Researcher: The target is riboflavin synthase from a bacterium, possibly one domain of it, and its sequence is: MFTGIIQGKGEILFSKQFSDGLKLRVLMNELRTGLELGASVAVSGVCLTVVNFQGAWAEFDVIQETLDRSNLEMLQVGSHTNIERSLKMGDELGGHQVNGHIDCRAQILQIEQSPRNRKIWIELAPHWNRYLVPKGWIAVDGVSLTVVDVESDRFSVCLIPETLSRTTLGNATQTTHLNLEFDHQTKVIVESIERILPKFLEKVT
The binder is a nanobody, and its starting sequence is: EVQLVESGGGLVQAGGSLRLSCVASGITNSLGLMAWYRQPPGNERDWVATIYKGKIDYADSVKGRFTVSRDNAKNTLYLQMNSLEPEDTATYYCWDNKEEIWGQGTLVTVSS
Both chains are numbered sequentially as shown. Where on the target does the nanobody sit?

Modeller: On a patch of strands with loops beside it. The strands offer greasy Leu13, Phe14 and Leu27, aromatic Trp57, acidic Glu11 and Glu59, and basic Lys23 and Arg25. Asn29, Gly55 and Ala56 lie in the loops. Everything here, from the structures to the verdicts on binding, is computed rather than measured.

Researcher: Which binder residues make the contacts at the start?

Modeller: In CDR1, Leu33 packs on target Leu13. In CDR2, Tyr52 hydrogen-bonds to Glu11 and packs on Glu11, Leu13 and Leu27, while Lys53 forms a salt bridge with Glu11. In CDR3, Trp95 packs on Arg25, and Asn97 hydrogen-bonds to Arg25 and to the backbone of Leu13. Glu100 packs on Phe14 and pairs with Lys23 and Arg25, although target Glu59 puts a like charge nearby. Framework residues Tyr37 and Trp47 pack on Gln54, and Trp47 also meets Gly55. This starting nanobody is the first incumbent.

Researcher: The first design combines lysine 53 to arginine with lysine 98 to glutamate. What does that do?

Modeller: Lys53 holds the salt bridge with Glu11, and Lys98 only grazes Phe14. The pair is predicted to be neutral, so the incumbent stays. Arg53 keeps the salt bridge, probably because it keeps the positive charge, and Glu98 still only grazes Phe14.

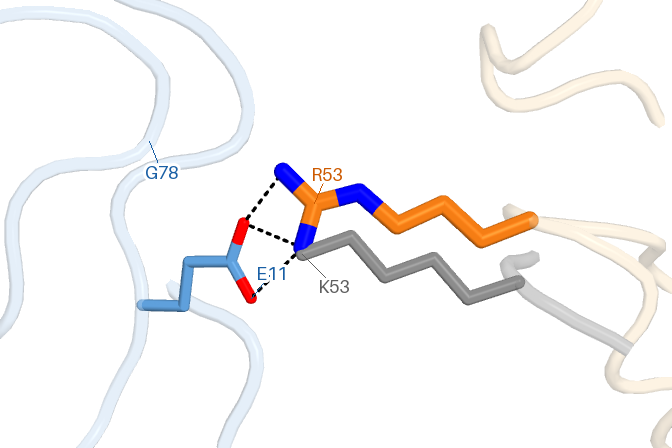
Lysine 53 to arginine beside target Glu11 and Gly78, with the old side chain gray, the new one orange and the target blue. These views use one predicted model apiece and draw its polar contacts as dashes; only those that persist from model to model count as bonds in the text.

Researcher: Next come asparagine 97 to glutamine and glutamate 100 to phenylalanine.

Modeller: Asn97 bonds to Arg25 and the Leu13 backbone; Glu100 pairs with Lys23 and Arg25 and packs on Phe14. Together the substitutions are predicted to be strongly deleterious, and the incumbent stays. The model no longer settles on a reliable placement, so there are no new contacts to read. Phenylalanine has no charge to offer the two basic residues, which may contribute, but the two effects can't be separated.

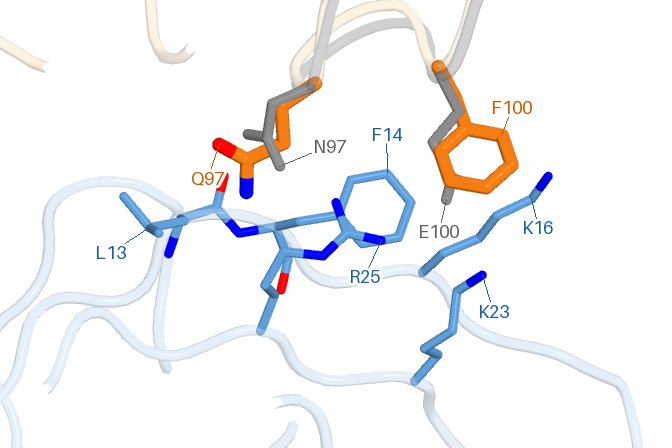
Asparagine 97 to glutamine and glutamate 100 to phenylalanine, laid onto the earlier pose near target Leu13, Phe14, Lys16, Lys23 and Arg25.

Researcher: What about leucine 33 to valine, lysine 53 to serine and asparagine 97 to tyrosine in one design?

Modeller: These residues supply the packing on Leu13, the salt bridge with Glu11, and the hydrogen bonds to Arg25 and the Leu13 backbone. The design is expected to be a much weaker binder than the incumbent, which remains in place. Its placement is again unreliable. Serine cannot replace lysine's charge opposite Glu11, a plausible part of the loss, though none of the three can be blamed alone.

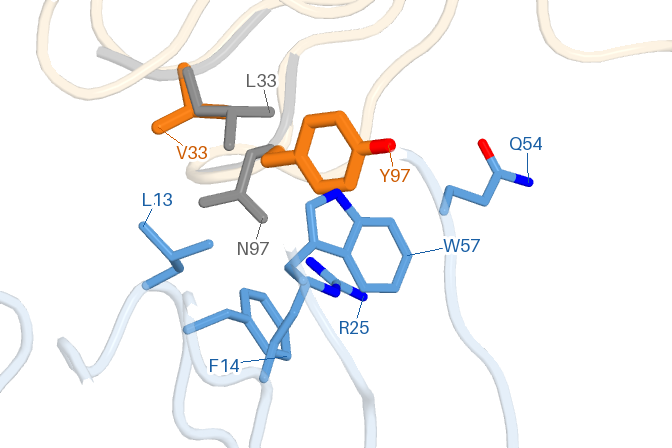
Leucine 33 to valine and asparagine 97 to tyrosine, laid onto the earlier pose near target Leu13, Phe14, Arg25, Gln54 and Trp57.

Researcher: Another triple: leucine 33 to phenylalanine, tyrosine 52 to phenylalanine and asparagine 97 to lysine.

Modeller: Leu33 packs on Leu13, Tyr52 both packs and hydrogen-bonds to Glu11, and Asn97 bonds to Arg25 and the Leu13 backbone. Strongly deleterious is the prediction, and the incumbent is kept. No dependable pose emerges. One likely factor is that Lys97 would bring positive charge towards Arg25; Phe52 also lacks the hydroxyl of tyrosine.

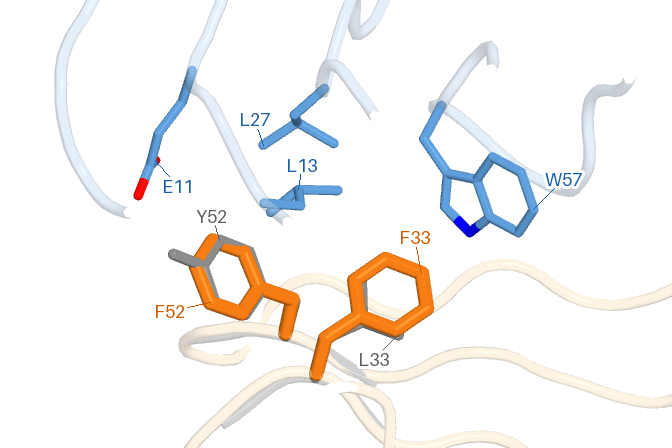
Leucine 33 to phenylalanine and tyrosine 52 to phenylalanine, laid onto the earlier pose near target Glu11, Leu13, Leu27 and Trp57.

Researcher: How does the interface take tryptophan 95 to arginine with glutamate 100 to lysine?

Modeller: Trp95 lies against Arg25, and Glu100 makes the salt bridges with Lys23 and Arg25. This design, too, is predicted to be strongly deleterious, leaving the incumbent unchanged. The model finds no trustworthy arrangement. Two new positive charges facing a basic part of the target probably repel it.

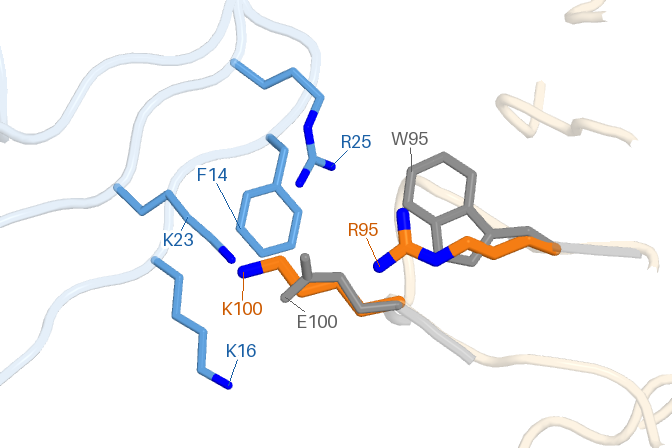
Tryptophan 95 to arginine and glutamate 100 to lysine, laid onto the earlier pose near target Phe14, Lys16, Lys23 and Arg25.

Researcher: Now lysine 53 to phenylalanine and asparagine 97 to threonine.

Modeller: At stake are the salt bridge with Glu11 and Asn97's hydrogen bonds to Arg25 and the Leu13 backbone. A much weaker binder is expected, so the incumbent holds. The pose is too uncertain to assign contacts. Phe53 cannot pair with Glu11's charge, which may explain some of the drop; Thr97's share is unknown.

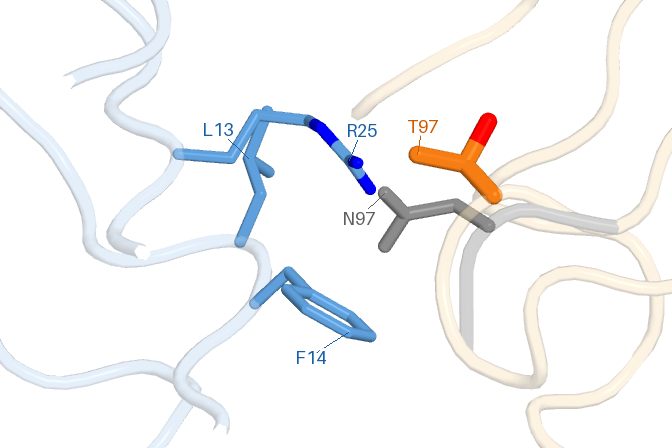
Asparagine 97 to threonine, laid onto the earlier pose near target Leu13, Phe14 and Arg25.

Researcher: Tyrosine at 97 returns in the next design, this time with leucine 33 to phenylalanine and aspartate 57 to tyrosine.

Modeller: The residues replaced are Leu33 on Leu13, Asn97 on Arg25 and the Leu13 backbone, and Asp57, which just reaches Ala56. The prediction is neutral, and the incumbent is retained. The nanobody adopts a different pose: Phe33 packs on Leu13 and Leu27, while Tyr97 packs on Leu13, Arg25 and Trp57 and hydrogen-bonds to Arg25. Tyr57 makes only slight contact with Glu11 and Asn29. The added aromatic packing plausibly offsets what Asn97 gave up.

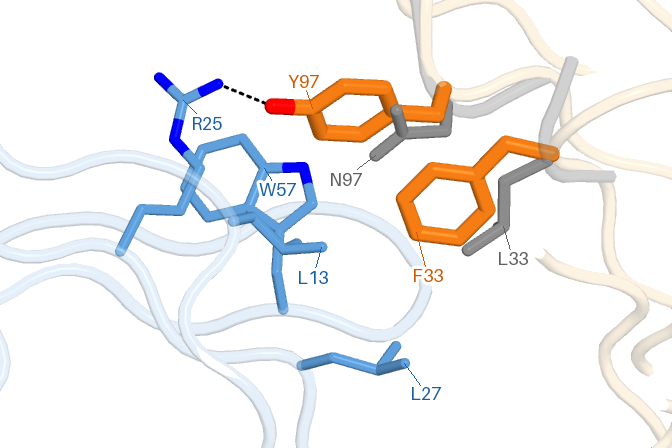
Leucine 33 to phenylalanine and asparagine 97 to tyrosine, with the old binder laid onto the new pose near target Leu13, Arg25, Leu27 and Trp57.

Researcher: And tyrosine 52 to histidine with aspartate 57 to tyrosine?

Modeller: Tyr52 packs on Glu11, Leu13 and Leu27 and hydrogen-bonds to Glu11; Asp57 brushes Ala56. The pair is predicted to be strongly deleterious, and the incumbent stays. In a changed pose, His52 packs only on Leu13, while Tyr57 gains a hydrogen bond to Glu11. That gain apparently does not make up for the lost packing, as histidine is smaller and more polar than tyrosine.

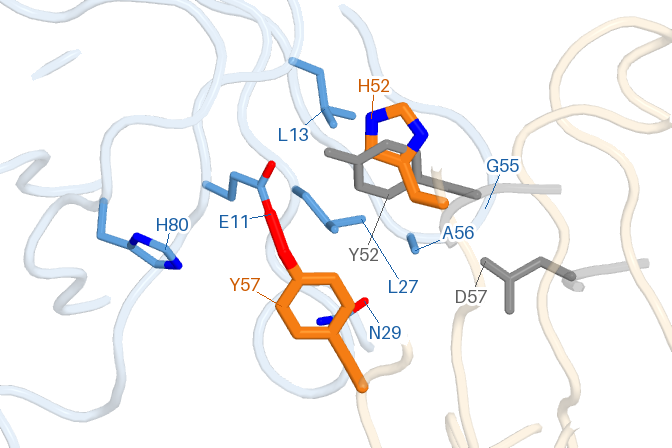
Tyrosine 52 to histidine and aspartate 57 to tyrosine near target Glu11, Leu13, Leu27, Asn29, Gly55, Ala56 and His80.

Researcher: Consider lysine 55 to arginine with aspartate 57 to tryptophan.

Modeller: Lys55 has no steady contact with the target, and Asp57 barely meets Ala56. This design is predicted to be beneficial and becomes the new incumbent. Arg55 hydrogen-bonds to Asn29 and forms a salt bridge with Glu30, while Trp57 of the binder packs on Leu27 and Ala56. A large aromatic in place of a small charged residue likely suits that greasy spot, but the two substitutions arrive together and share the credit.

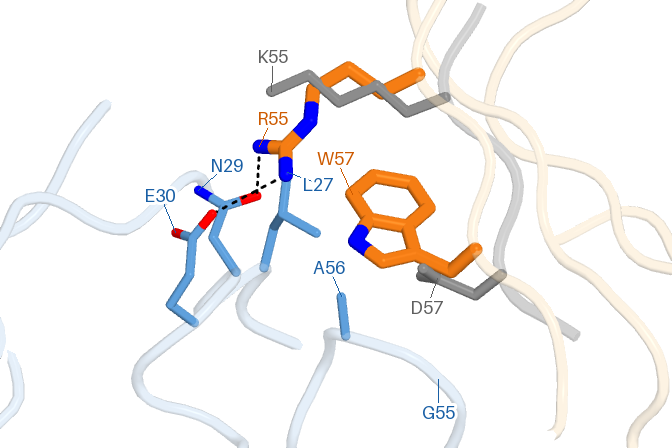
Lysine 55 to arginine and aspartate 57 to tryptophan near target Leu27, Asn29, Glu30, Gly55 and Ala56.

Researcher: On that incumbent, the next design has leucine 33 to tryptophan and tyrosine 52 to asparagine.

Modeller: Leu33 packs on Leu13, and Tyr52 covers Leu13 and Leu27 while bonding to Glu11. The result is expected to be a far weaker binder, so the incumbent is not replaced. No pose can be relied on. Asparagine is too small to cover what tyrosine covers, a likely contributor, while Trp33's own effect stays hidden.

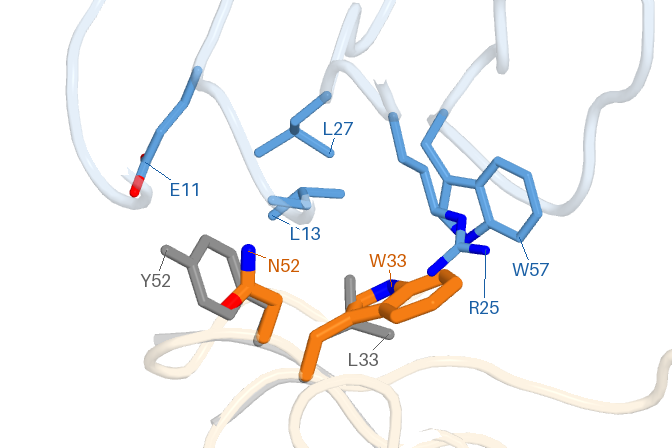
Leucine 33 to tryptophan and tyrosine 52 to asparagine, laid onto the earlier pose near target Glu11, Leu13, Arg25, Leu27 and Trp57.

Researcher: What follows from tyrosine 52 to aspartate, lysine 53 to aspartate and arginine 55 to isoleucine?

Modeller: Tyr52 and Lys53 both engage Glu11, and Arg55 reaches Asn29 and Glu30. Strongly deleterious, by prediction; the incumbent survives. The interface has no settled model. Two acids near Glu11 probably repel it, and Ile55 cannot form a salt bridge with Glu30.

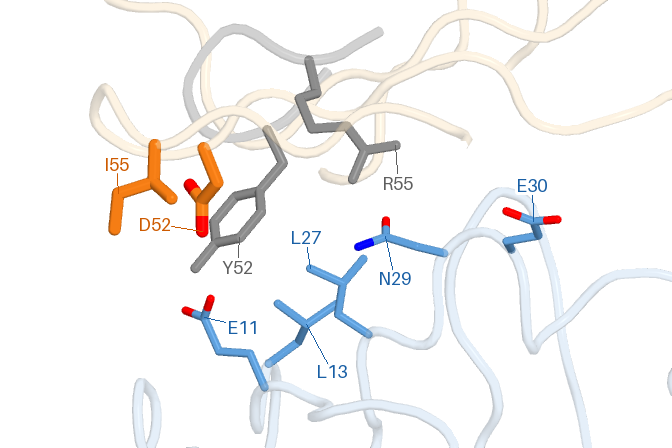
Tyrosine 52 to aspartate and arginine 55 to isoleucine near target Glu11, Leu13, Leu27, Asn29 and Glu30.

Researcher: Methionine 34 to valine, isoleucine 56 to threonine and lysine 98 to arginine come next.

Modeller: Met34 and Ile56 have no steady target contact, and Lys98 just grazes Phe14. The trio is predicted to be beneficial and takes over as the incumbent. Yet the listed contacts do not change: Val34 and Thr56 still touch nothing steadily, and Arg98 still grazes Phe14. The contacts leave the gain unexplained, and no single substitution can claim it.

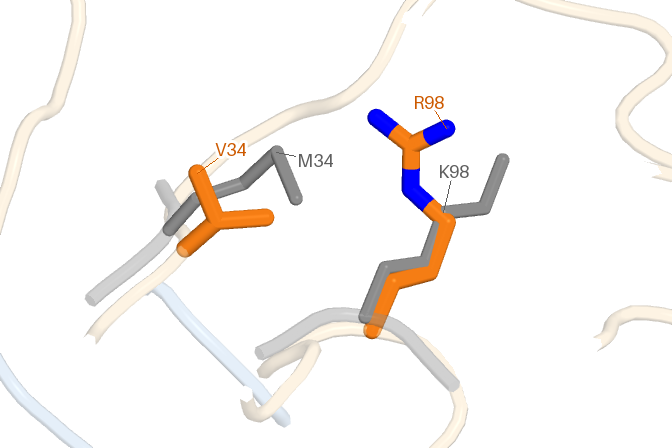
Methionine 34 to valine and lysine 98 to arginine, with no target residue close enough to be drawn.

Researcher: With those carried forward, take tyrosine 52 to arginine and tryptophan 57 to valine.

Modeller: Tyr52 contacts Glu11, Leu13 and Leu27; the binder's Trp57 packs on Leu27 and Ala56. The design is predicted to be strongly deleterious, and the incumbent remains. Its placement cannot be trusted. Both changes remove an aromatic ring from the region around Leu27, which may well be the common problem.

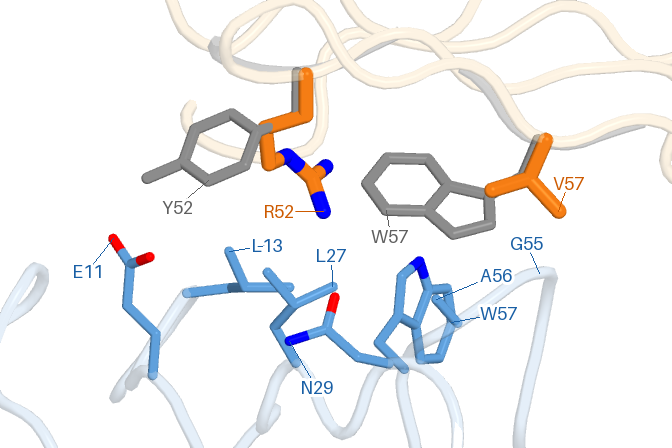
Tyrosine 52 to arginine and tryptophan 57 to valine, laid onto the earlier pose near target Glu11, Leu13, Leu27, Asn29, Gly55, Ala56 and Trp57.

Researcher: Then tyrosine 52 to isoleucine, tryptophan 57 to tyrosine and asparagine 97 to glycine.

Modeller: Besides the Tyr52 and Trp57 contacts just described, this touches Asn97's bonds to Arg25 and the Leu13 backbone. A much weaker binder is expected, and the incumbent stands. Ile52 still packs on Leu13 and Leu27, Tyr57 packs on Ala56 and hydrogen-bonds to Asn29, and Gly97 bonds to Arg25 through its own backbone. The pose shifts, and Glu100 loses its salt bridge with Lys23. Greasy packing at 52 survives, so the loss of polar contacts is the likelier weakness.

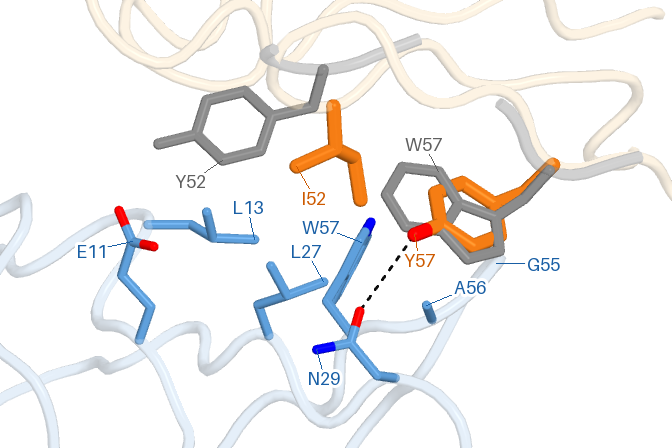
Tyrosine 52 to isoleucine and tryptophan 57 to tyrosine near target Glu11, Leu13, Leu27, Asn29, Gly55, Ala56 and Trp57.

Researcher: How about lysine 53 to leucine and arginine 98 to phenylalanine?

Modeller: Lys53 pairs with Glu11, while Arg98 barely reaches Phe14. The prediction is strongly deleterious, with the incumbent kept. No reliable pose forms. Leucine cannot keep the salt bridge, a probable factor; whether Phe98 also hurts is unclear.

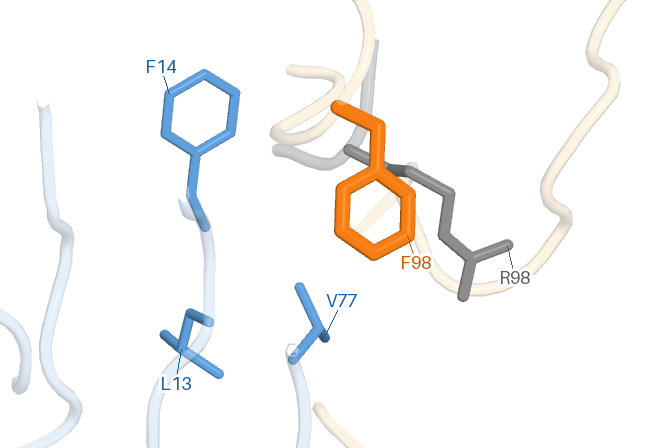
Arginine 98 to phenylalanine near target Leu13, Phe14 and Val77.

Researcher: And tryptophan 57 to tyrosine with arginine 98 to glutamate?

Modeller: Trp57 of the binder packs on Leu27 and Ala56, and Arg98 grazes Phe14. The pair is predicted to be strongly deleterious, so the incumbent is unchanged. The model cannot place it dependably. The contacts do not explain so large a fall, especially as glutamate at 98 appears in a neutral design earlier, on a different background.

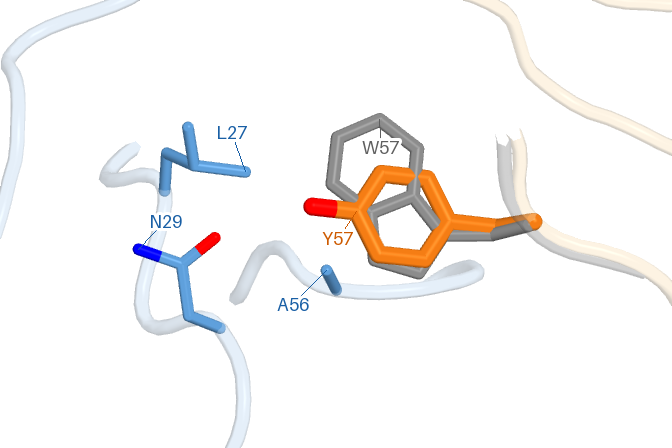
Tryptophan 57 to tyrosine, laid onto the earlier pose near target Leu27, Asn29 and Ala56.

Researcher: Which design stands best at the end?

Modeller: The one with Val34, Arg55, Thr56, Trp57 and Arg98, expected to be a far stronger binder than the start. Its sequence is: EVQLVESGGGLVQAGGSLRLSCVASGITNSLGLVAWYRQPPGNERDWVATIYKGRTWYADSVKGRFTVSRDNAKNTLYLQMNSLEPEDTATYYCWDNREEIWGQGTLVTVSS

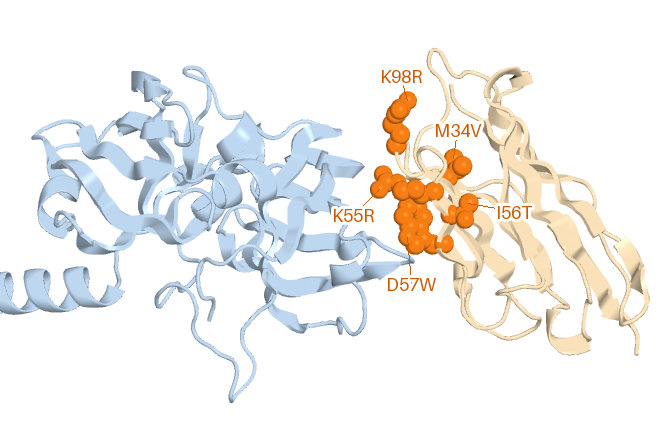
The whole final complex, target pale blue and binder pale orange, with the side chains that differ from the start as orange spheres.

Researcher: What, then, does this target want from a binder?

Modeller: The predictions favor matching its charges while covering its greasy strands. At 53, a positive side chain suits Glu11: arginine is tolerated, while serine, phenylalanine, leucine and aspartate all appear in strongly deleterious designs. At 100, glutamate suits Lys23 and Arg25; the designs with phenylalanine or lysine there fail badly in prediction.

Tyrosine looks best at 52, where it combines packing on Leu13 and Leu27 with a hydrogen bond to Glu11. Every replacement tried falls in a strongly deleterious design, though always with other substitutions. At 57, tryptophan is favored for packing on Leu27 and Ala56, and arginine at 55 adds a polar contact with Asn29. The two arrive together, so their separate worth is unknown.

Position 33 wants a greasy side chain against Leu13, with leucine the safe choice and phenylalanine workable in one altered pose. Asparagine at 97 is the safest option there; tyrosine is tolerated in that same altered pose but not in another combination. Tryptophan at 95 is worth keeping over Arg25, on the evidence of one paired test.

What to avoid is extra positive charge near Lys23 and Arg25, negative charge near Glu11, and loss of the aromatic cover around Leu27. Position 98 touches little and gives no clear rule, and the benefit seen with Val34, Thr56 and Arg98 has no explanation in the contacts.